The target is a TetR family transcriptional regulator from Alphaproteobacteria, possibly a single domain of the full protein, with this sequence: MPHMSYDVIAEHAGLTRQLIRYHYPEPDELMLDLCDMIASIYRDVLISTAGSLQGAARVDAFLDFYFDLLDGTPKPRDDKVYDAMMSLTASSPELKLRLGEQYRMIGQVLAHEFAVQYPDLDQQGAEELSWLFVCLMYGHWKMVAALGYDESHRVISRRAMDRLIRSYCAESSDGAARVKVFGRPTA

The starting design is a 63-residue minibinder: MSERIKKIAKKNDLEPVLERIAENPEGKEFLKRFEENAKDDDALEKKLVAFIIFYVVFEDFSK

The site is largely helical. It includes a nonpolar stretch formed by the target's Ile9, Leu15, Leu19, Ile20, Leu30, Met37, Ile38 and Ile41, a cluster of rings at Tyr22, His23 and Tyr24, and the region from Pro76 to Val81. The binder lays its fourth helix across this surface, while its third helix meets the target around Met37 and Asp44, and its first two touch Leu19 and Leu15.

All structures here are computed, and the effect of each swap is inferred from how a model rates the interface, not from measurement. Every swap is made in the binder, and each candidate is compared with the current lead, initially the starting design.

## Candidate 1: Phe58Met

Phe58Met is predicted to leave binding essentially unchanged. The phenylalanine, on the fourth helix, rests against the target's Arg77 and Val81. Methionine keeps Arg77 and trades Val81 for Pro76, so a flexible nonpolar chain appears to serve about as well as a ring. The starting design remains the current lead.

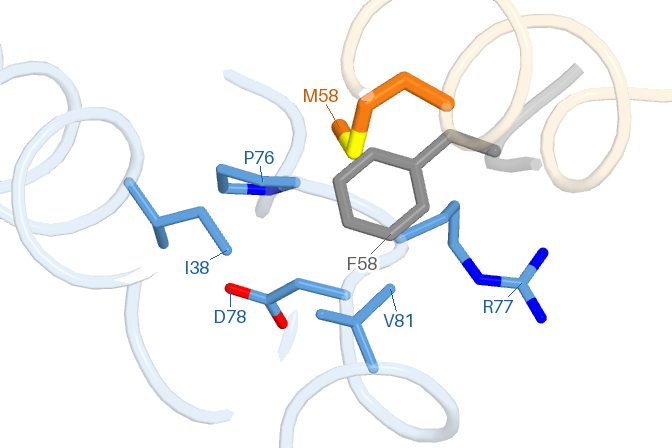
Phe58Met near the target's Pro76, Arg77 and Val81, with the old side chain gray, the new one orange and target residues blue. Only one of the repeated predictions is pictured each time, with dashes for its possible hydrogen bonds; the discussion ignores those that don't recur across predictions.

## Candidate 2: Lys47Arg

The swap Lys47Arg is computed to be unfavorable and is not kept. Lysine only grazes the target's Asp33 and Met37, whereas arginine lies against Met37. The binder also shifts, gaining contacts through its third helix but separating its Phe51 from Met37 and its Phe54 from the target's Ile38. The larger group may displace useful packing despite conserving the charge.

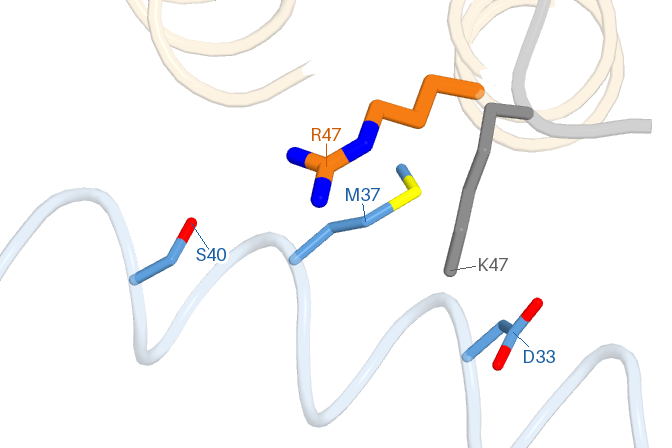
Lys47Arg beside the target's Asp33, Met37 and Ser40.

## Candidate 3: Phe61Met

With Phe61Met, predicted binding stays about the same. Both side chains, near the binder's C terminus, lean on the target's Lys80. That contact seems not to need an aromatic ring, and the current lead stands.

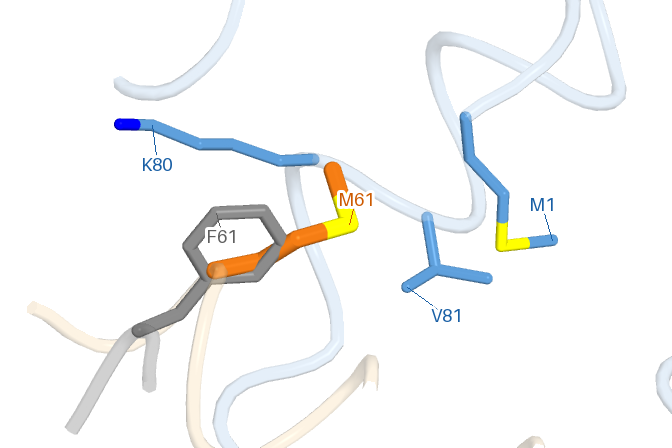
Phe61Met with the target's Met1, Lys80 and Val81.

## Candidate 4: Val49Ala and Phe58Leu

Together, Val49Ala and Phe58Leu are predicted to weaken binding greatly, and the model finds no reliable placement for the binder. Val49 fits against the target's Leu19, Ile20 and Tyr24, a surface that alanine would cover poorly. Leucine replaces the ring beside the target's Arg77 and Val81. Since position 58 tolerates methionine, the loss of valine is the likelier cause, though neither swap is tested alone.

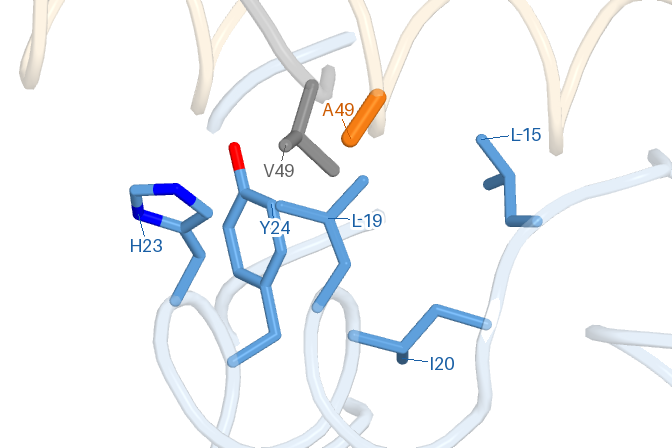
Val49Ala among the target's Leu19, Ile20 and Tyr24.

## Candidate 5: Ala50Tyr

Ala50Tyr is computed to be highly unfavorable. The alanine sits against the target's Tyr24, and with tyrosine in its place the complex can no longer be modelled with confidence. The helix probably approaches the target too closely here to admit a large ring.

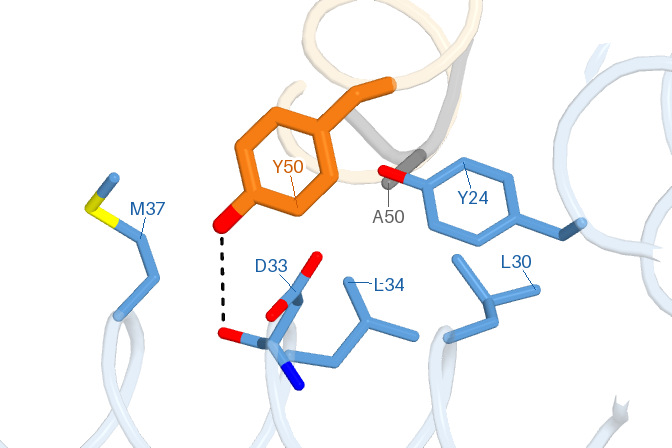
Ala50Tyr facing the target's Tyr24, Leu30, Asp33, Leu34 and Met37.

## Candidate 6: Lys46Ile and Phe54Met

Combining Lys46Ile with Phe54Met is predicted to weaken binding sharply, leaving no dependable model of the complex. In the current lead, Lys46 lies along the target's His23 and Tyr24, and Phe54 covers its Ile38 and Ile41. Short, branched isoleucine may not follow the rings as lysine does, but the effects of the two swaps cannot be separated.

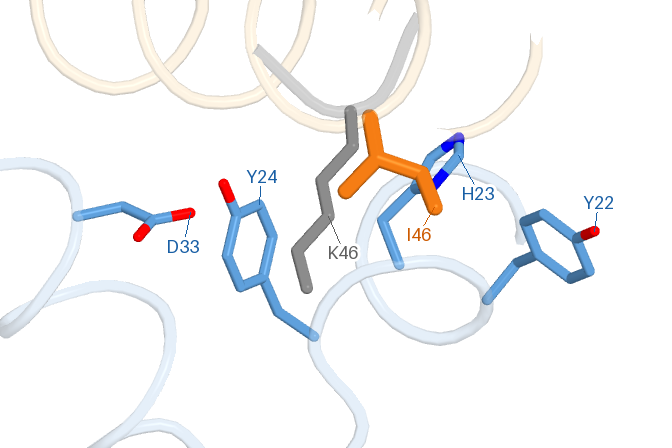
Lys46Ile, overlaid on the current lead's pose, near the target's His23 and Tyr24.

## Candidate 7: Lys47Phe

Lys47Phe is predicted to weaken binding. The ring makes only glancing contact with the target's Met37, and lysine's light touch on Asp33 disappears. Giving up a positive charge near that aspartate for little packing may be the cost, although arginine's result shows that charge alone is not enough.

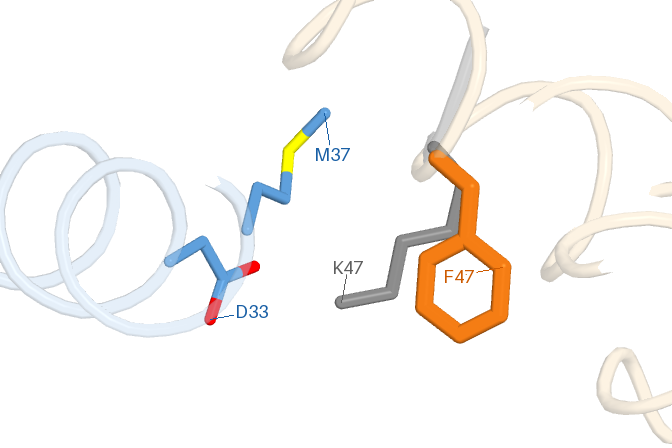
Lys47Phe next to the target's Asp33 and Met37.

## Candidate 8: Glu45Phe

The single swap Glu45Phe is computed to be strongly unfavorable. Glutamate rests on the target's Leu19 and His23 and accepts a hydrogen bond from the histidine. Phenylalanine is bulkier and cannot make that bond, either of which could explain why the binder's position becomes uncertain.

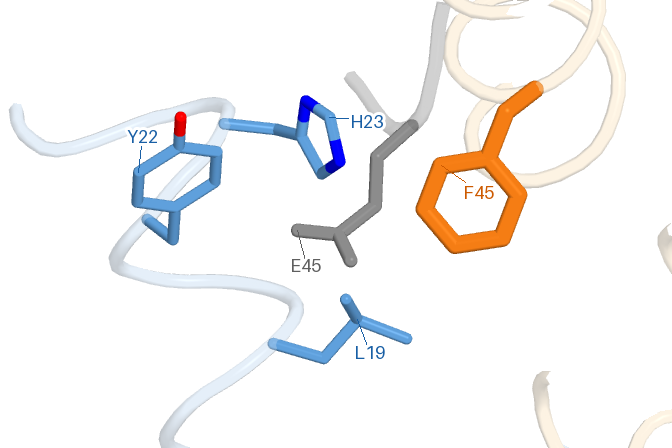
Glu45Phe with the target's Leu19, Tyr22 and His23.

## Candidate 9: Asn12Asp and Val49Pro

Asn12Asp with Val49Pro is predicted to weaken binding severely, and no credible bound arrangement emerges. Asn12, on the first helix, touches the target's Leu19, so aspartate would bring a charge to a nonpolar neighbor. Proline lacks the backbone NH that a helix needs and could distort the segment facing the target's Leu19, Ile20 and Tyr24. Either swap could be responsible.

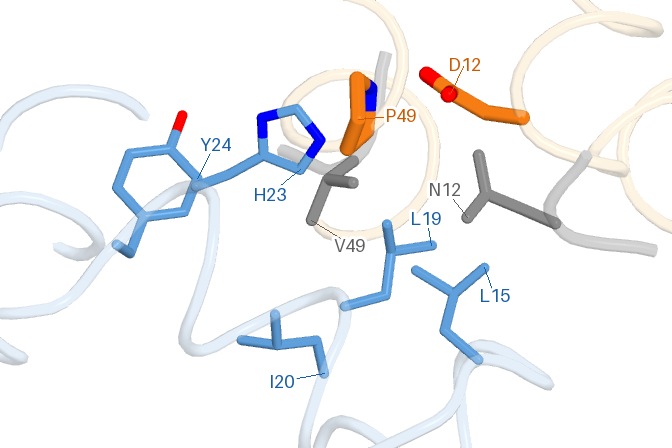
Val49Pro and Asn12Asp around the target's Leu19, Ile20 and Tyr24.

## Candidate 10: Asn12Phe and Lys46Thr

The pair Asn12Phe and Lys46Thr is computed to be very unfavorable, with no trustworthy docking of the binder. Phenylalanine adds bulk where asparagine meets the target's Leu19, and threonine shortens the chain lying along its His23 and Tyr24. Both short, branched replacements for Lys46 accompany large predicted losses, which hints that length matters, but each comes with another swap.

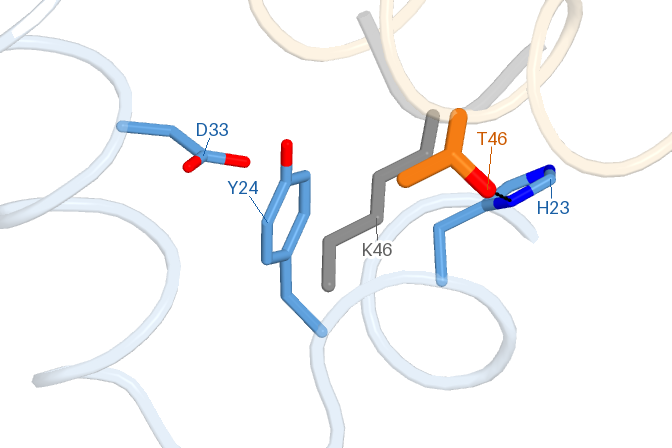
Lys46Thr near the target's His23, Tyr24 and Asp33.

## Candidate 11: Ala50Leu and Ile52Thr

Ala50Leu plus Ile52Thr is predicted to weaken binding substantially. Leucine reaches beyond the target's Tyr24 to Asp33, Leu34 and Met37, but the binder moves and its Asp42 loses both packing and a hydrogen bond with the target's Tyr22. Threonine still meets the target's Leu15, though with a more polar surface than isoleucine. Crowding at position 50 would fit the tyrosine result, although threonine may share the blame.

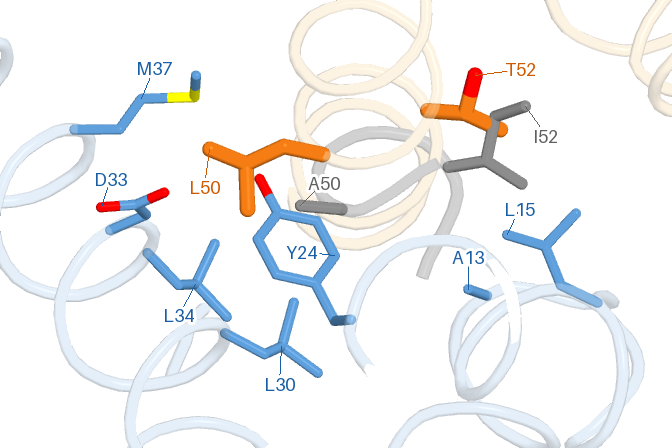
Ala50Leu and Ile52Thr with the target's Leu15, Tyr24, Leu34 and Met37.

## Candidate 12: Phe30Tyr and Phe54Leu

Phe30Tyr and Phe54Leu together are predicted to strengthen binding, and this candidate becomes the current lead. On the third helix, tyrosine preserves the ring's contact with the target's Ile41 and adds a hydrogen bond to Asp44. Leucine at position 54 keeps the target's Ile38 and exchanges Ile41 for Leu34 and Met37, suitable partners for an aliphatic chain. The binder's Arg33 also no longer sits near the target's similarly charged Arg43. Both swaps plausibly help, but their shares are unknown.

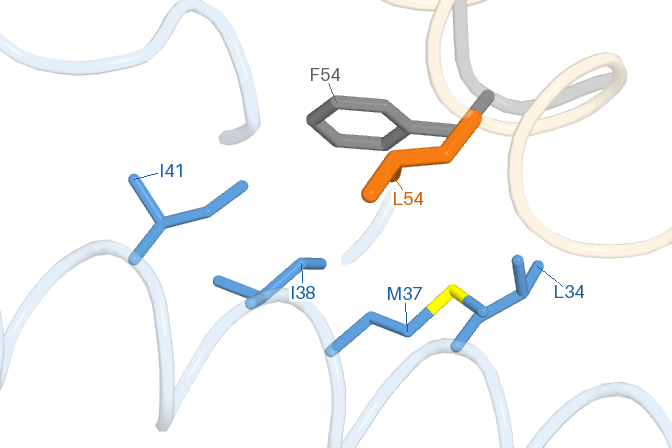
Phe54Leu among the target's Leu34, Met37, Ile38 and Ile41.

## Candidate 13: Asp42Phe and Phe51Val

Asp42Phe with Phe51Val is computed to be roughly neutral, so neither is adopted. Phenylalanine gives up aspartate's hydrogen bond to the target's Tyr22 but lies against both Tyr22 and His23. Valine loses steady contact with the target, including Met37. Elsewhere, the binder's Glu26 gains a hydrogen bond to the backbone of the target's Arg77, while Tyr30 loses its bond to Asp44. Gains and losses may simply cancel.

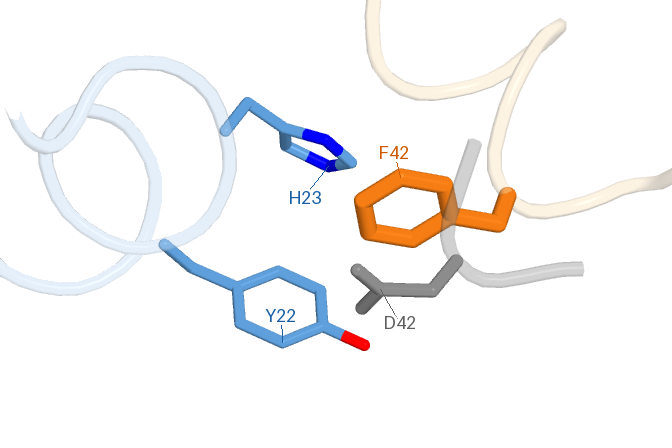
Asp42Phe beside the target's Tyr22 and His23.

## Candidate 14: Glu45Asp and Ile53Val

Shortening two side chains through Glu45Asp and Ile53Val is predicted to weaken binding. Aspartate retains the hydrogen bond to the target's His23 but no longer reaches Leu19. Valine keeps the target's Ile9 and picks up Leu34, yet loses Leu15, Ile20 and Leu30. Reduced nonpolar packing, at either position or both, is the likely explanation, and the current lead is retained.

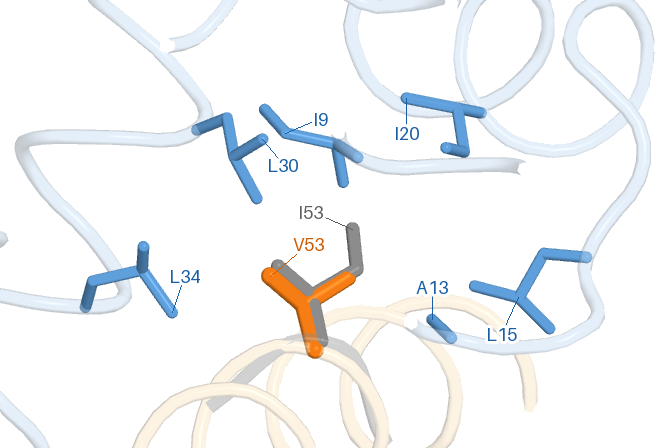
Ile53Val amid the target's Ile9, Leu15, Ile20, Leu30 and Leu34.

## Candidate 15: Ile52Phe

Ile52Phe is computed to be markedly unfavorable. Isoleucine sits on the target's Leu15, but the ring finds no stable partner. Hydrogen bonds from the binder's Asp42 and Glu45 to the target's Tyr22 and His23 also vanish, although the binder's Asn12 gains one to His23. A poor fit at position 52 seems to disturb contacts farther along the helix.

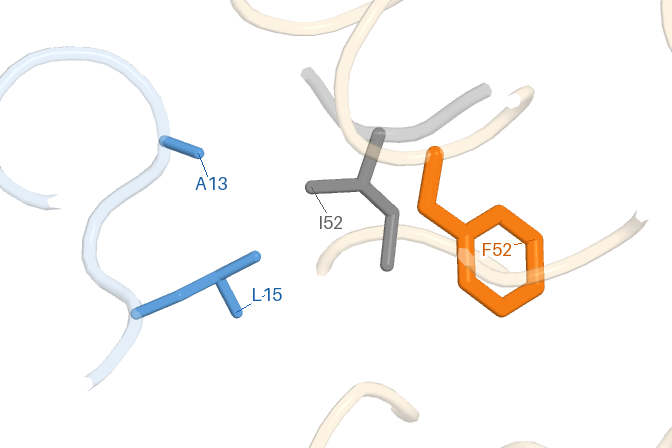
Ile52Phe near the target's Ala13 and Leu15.

## Candidate 16: Val56Ile

Val56Ile makes no appreciable difference to predicted binding. Either residue contacts the target's His12 and Ala13, so the extra carbon appears to be accommodated without reaching anything new. Valine stays.

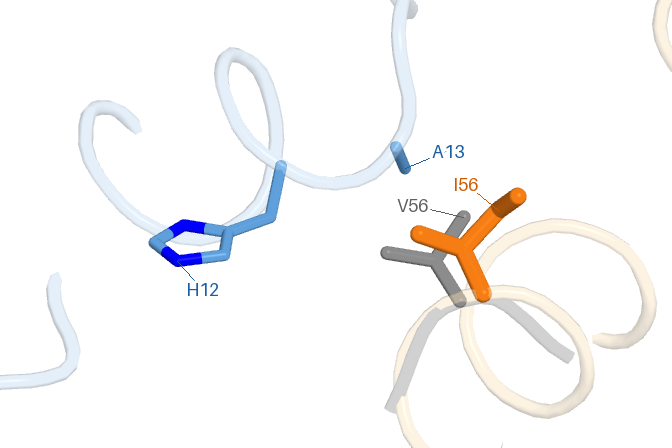
Val56Ile against the target's His12 and Ala13.

## Candidate 17: Val57Tyr and Phe61Met

The combination of Val57Tyr and Phe61Met is computed to be favorable and becomes the current lead. Valine only brushes the target's Met4 and Val81, whereas tyrosine settles against both and against His12, apparently filling open space. Methionine keeps the target's Lys80 and adds Arg77. Phe61Met alone was neutral in the starting design, which points toward tyrosine, though that swap is not isolated here.

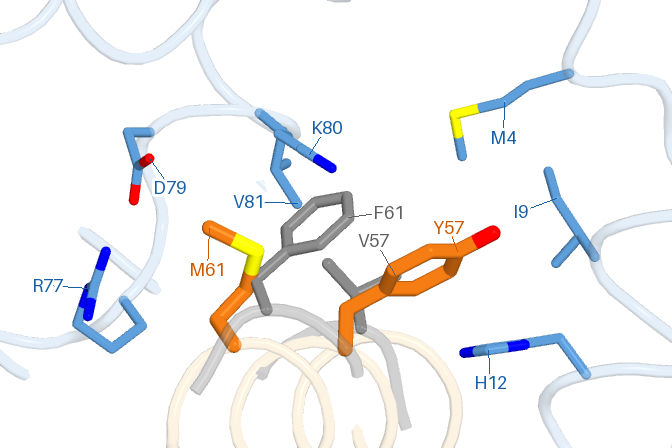
Val57Tyr and Phe61Met with the target's Met4, His12, Arg77, Lys80 and Val81.

## Candidate 18: Phe58Met

On this background, Phe58Met is predicted to strengthen binding and is kept. Phenylalanine in the current lead touches the target's Ile41, Pro76, Arg77 and Asp78. Methionine retains only Arg77, and the binder's Asp60 loses its packing against the target's His12, so the contacts do not explain the gain. The same swap was neutral in the starting design, suggesting that its value depends on the intervening changes.

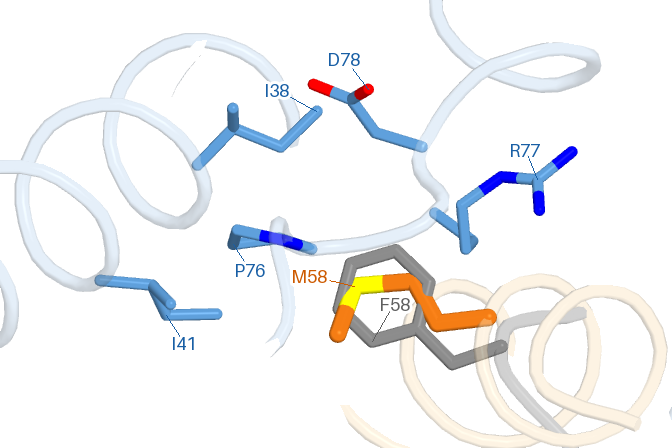
Phe58Met near the target's Ile41, Pro76, Arg77 and Asp78.

## The resulting design and the target's preferences

Candidate 18 is the best design overall. It carries Phe30Tyr, Phe54Leu, Val57Tyr, Phe58Met and Phe61Met, has a confidently modelled interface, and is predicted to bind far more strongly than the starting design.

Its sequence is: MSERIKKIAKKNDLEPVLERIAENPEGKEYLKRFEENAKDDDALEKKLVAFIILYVYMEDMSK

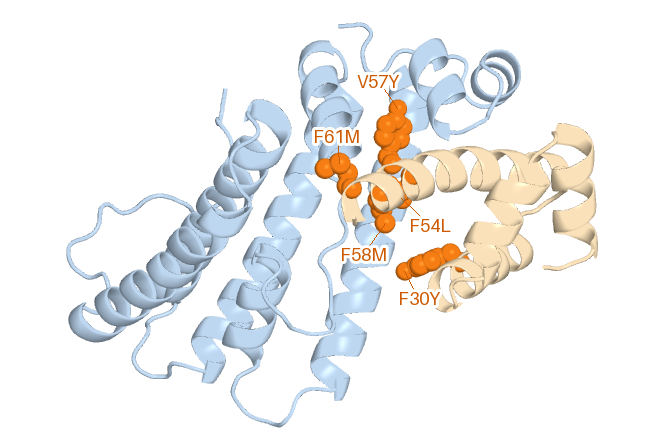
The whole final complex, with the target pale blue, the binder pale orange and side chains that differ from the start as orange spheres.

The predictions favor a closely fitted fourth helix. Its core is the binder's Val49, Ile52 and Ile53, branched nonpolar residues against the target's Leu15, Leu19 and Ile20, with a small alanine at position 50 facing Tyr24. Just before these, they favor keeping long polar side chains: Glu45 bonded to the target's His23, Lys46 along Tyr24, and Lys47, which forms a salt bridge with Asp33 in the final model.

Around this core, the favored binder residues are Tyr30, bonding to the target's Asp44; Leu54, against Ile38; and Tyr57, spanning Met4, His12 and Val81. Each of these entered as half of a pair. Flexible methionines at positions 58 and 61 suit the target's loop at Arg77 once the other swaps are present, and position 56 accepts valine or isoleucine.

The predictions most clearly disfavor large rings at binder positions 45, 50 and 52, and arginine or phenylalanine at 47. On the less direct evidence of paired swaps, they also argue against shortening residues 45, 46, 49 or 53, or placing proline within the helix.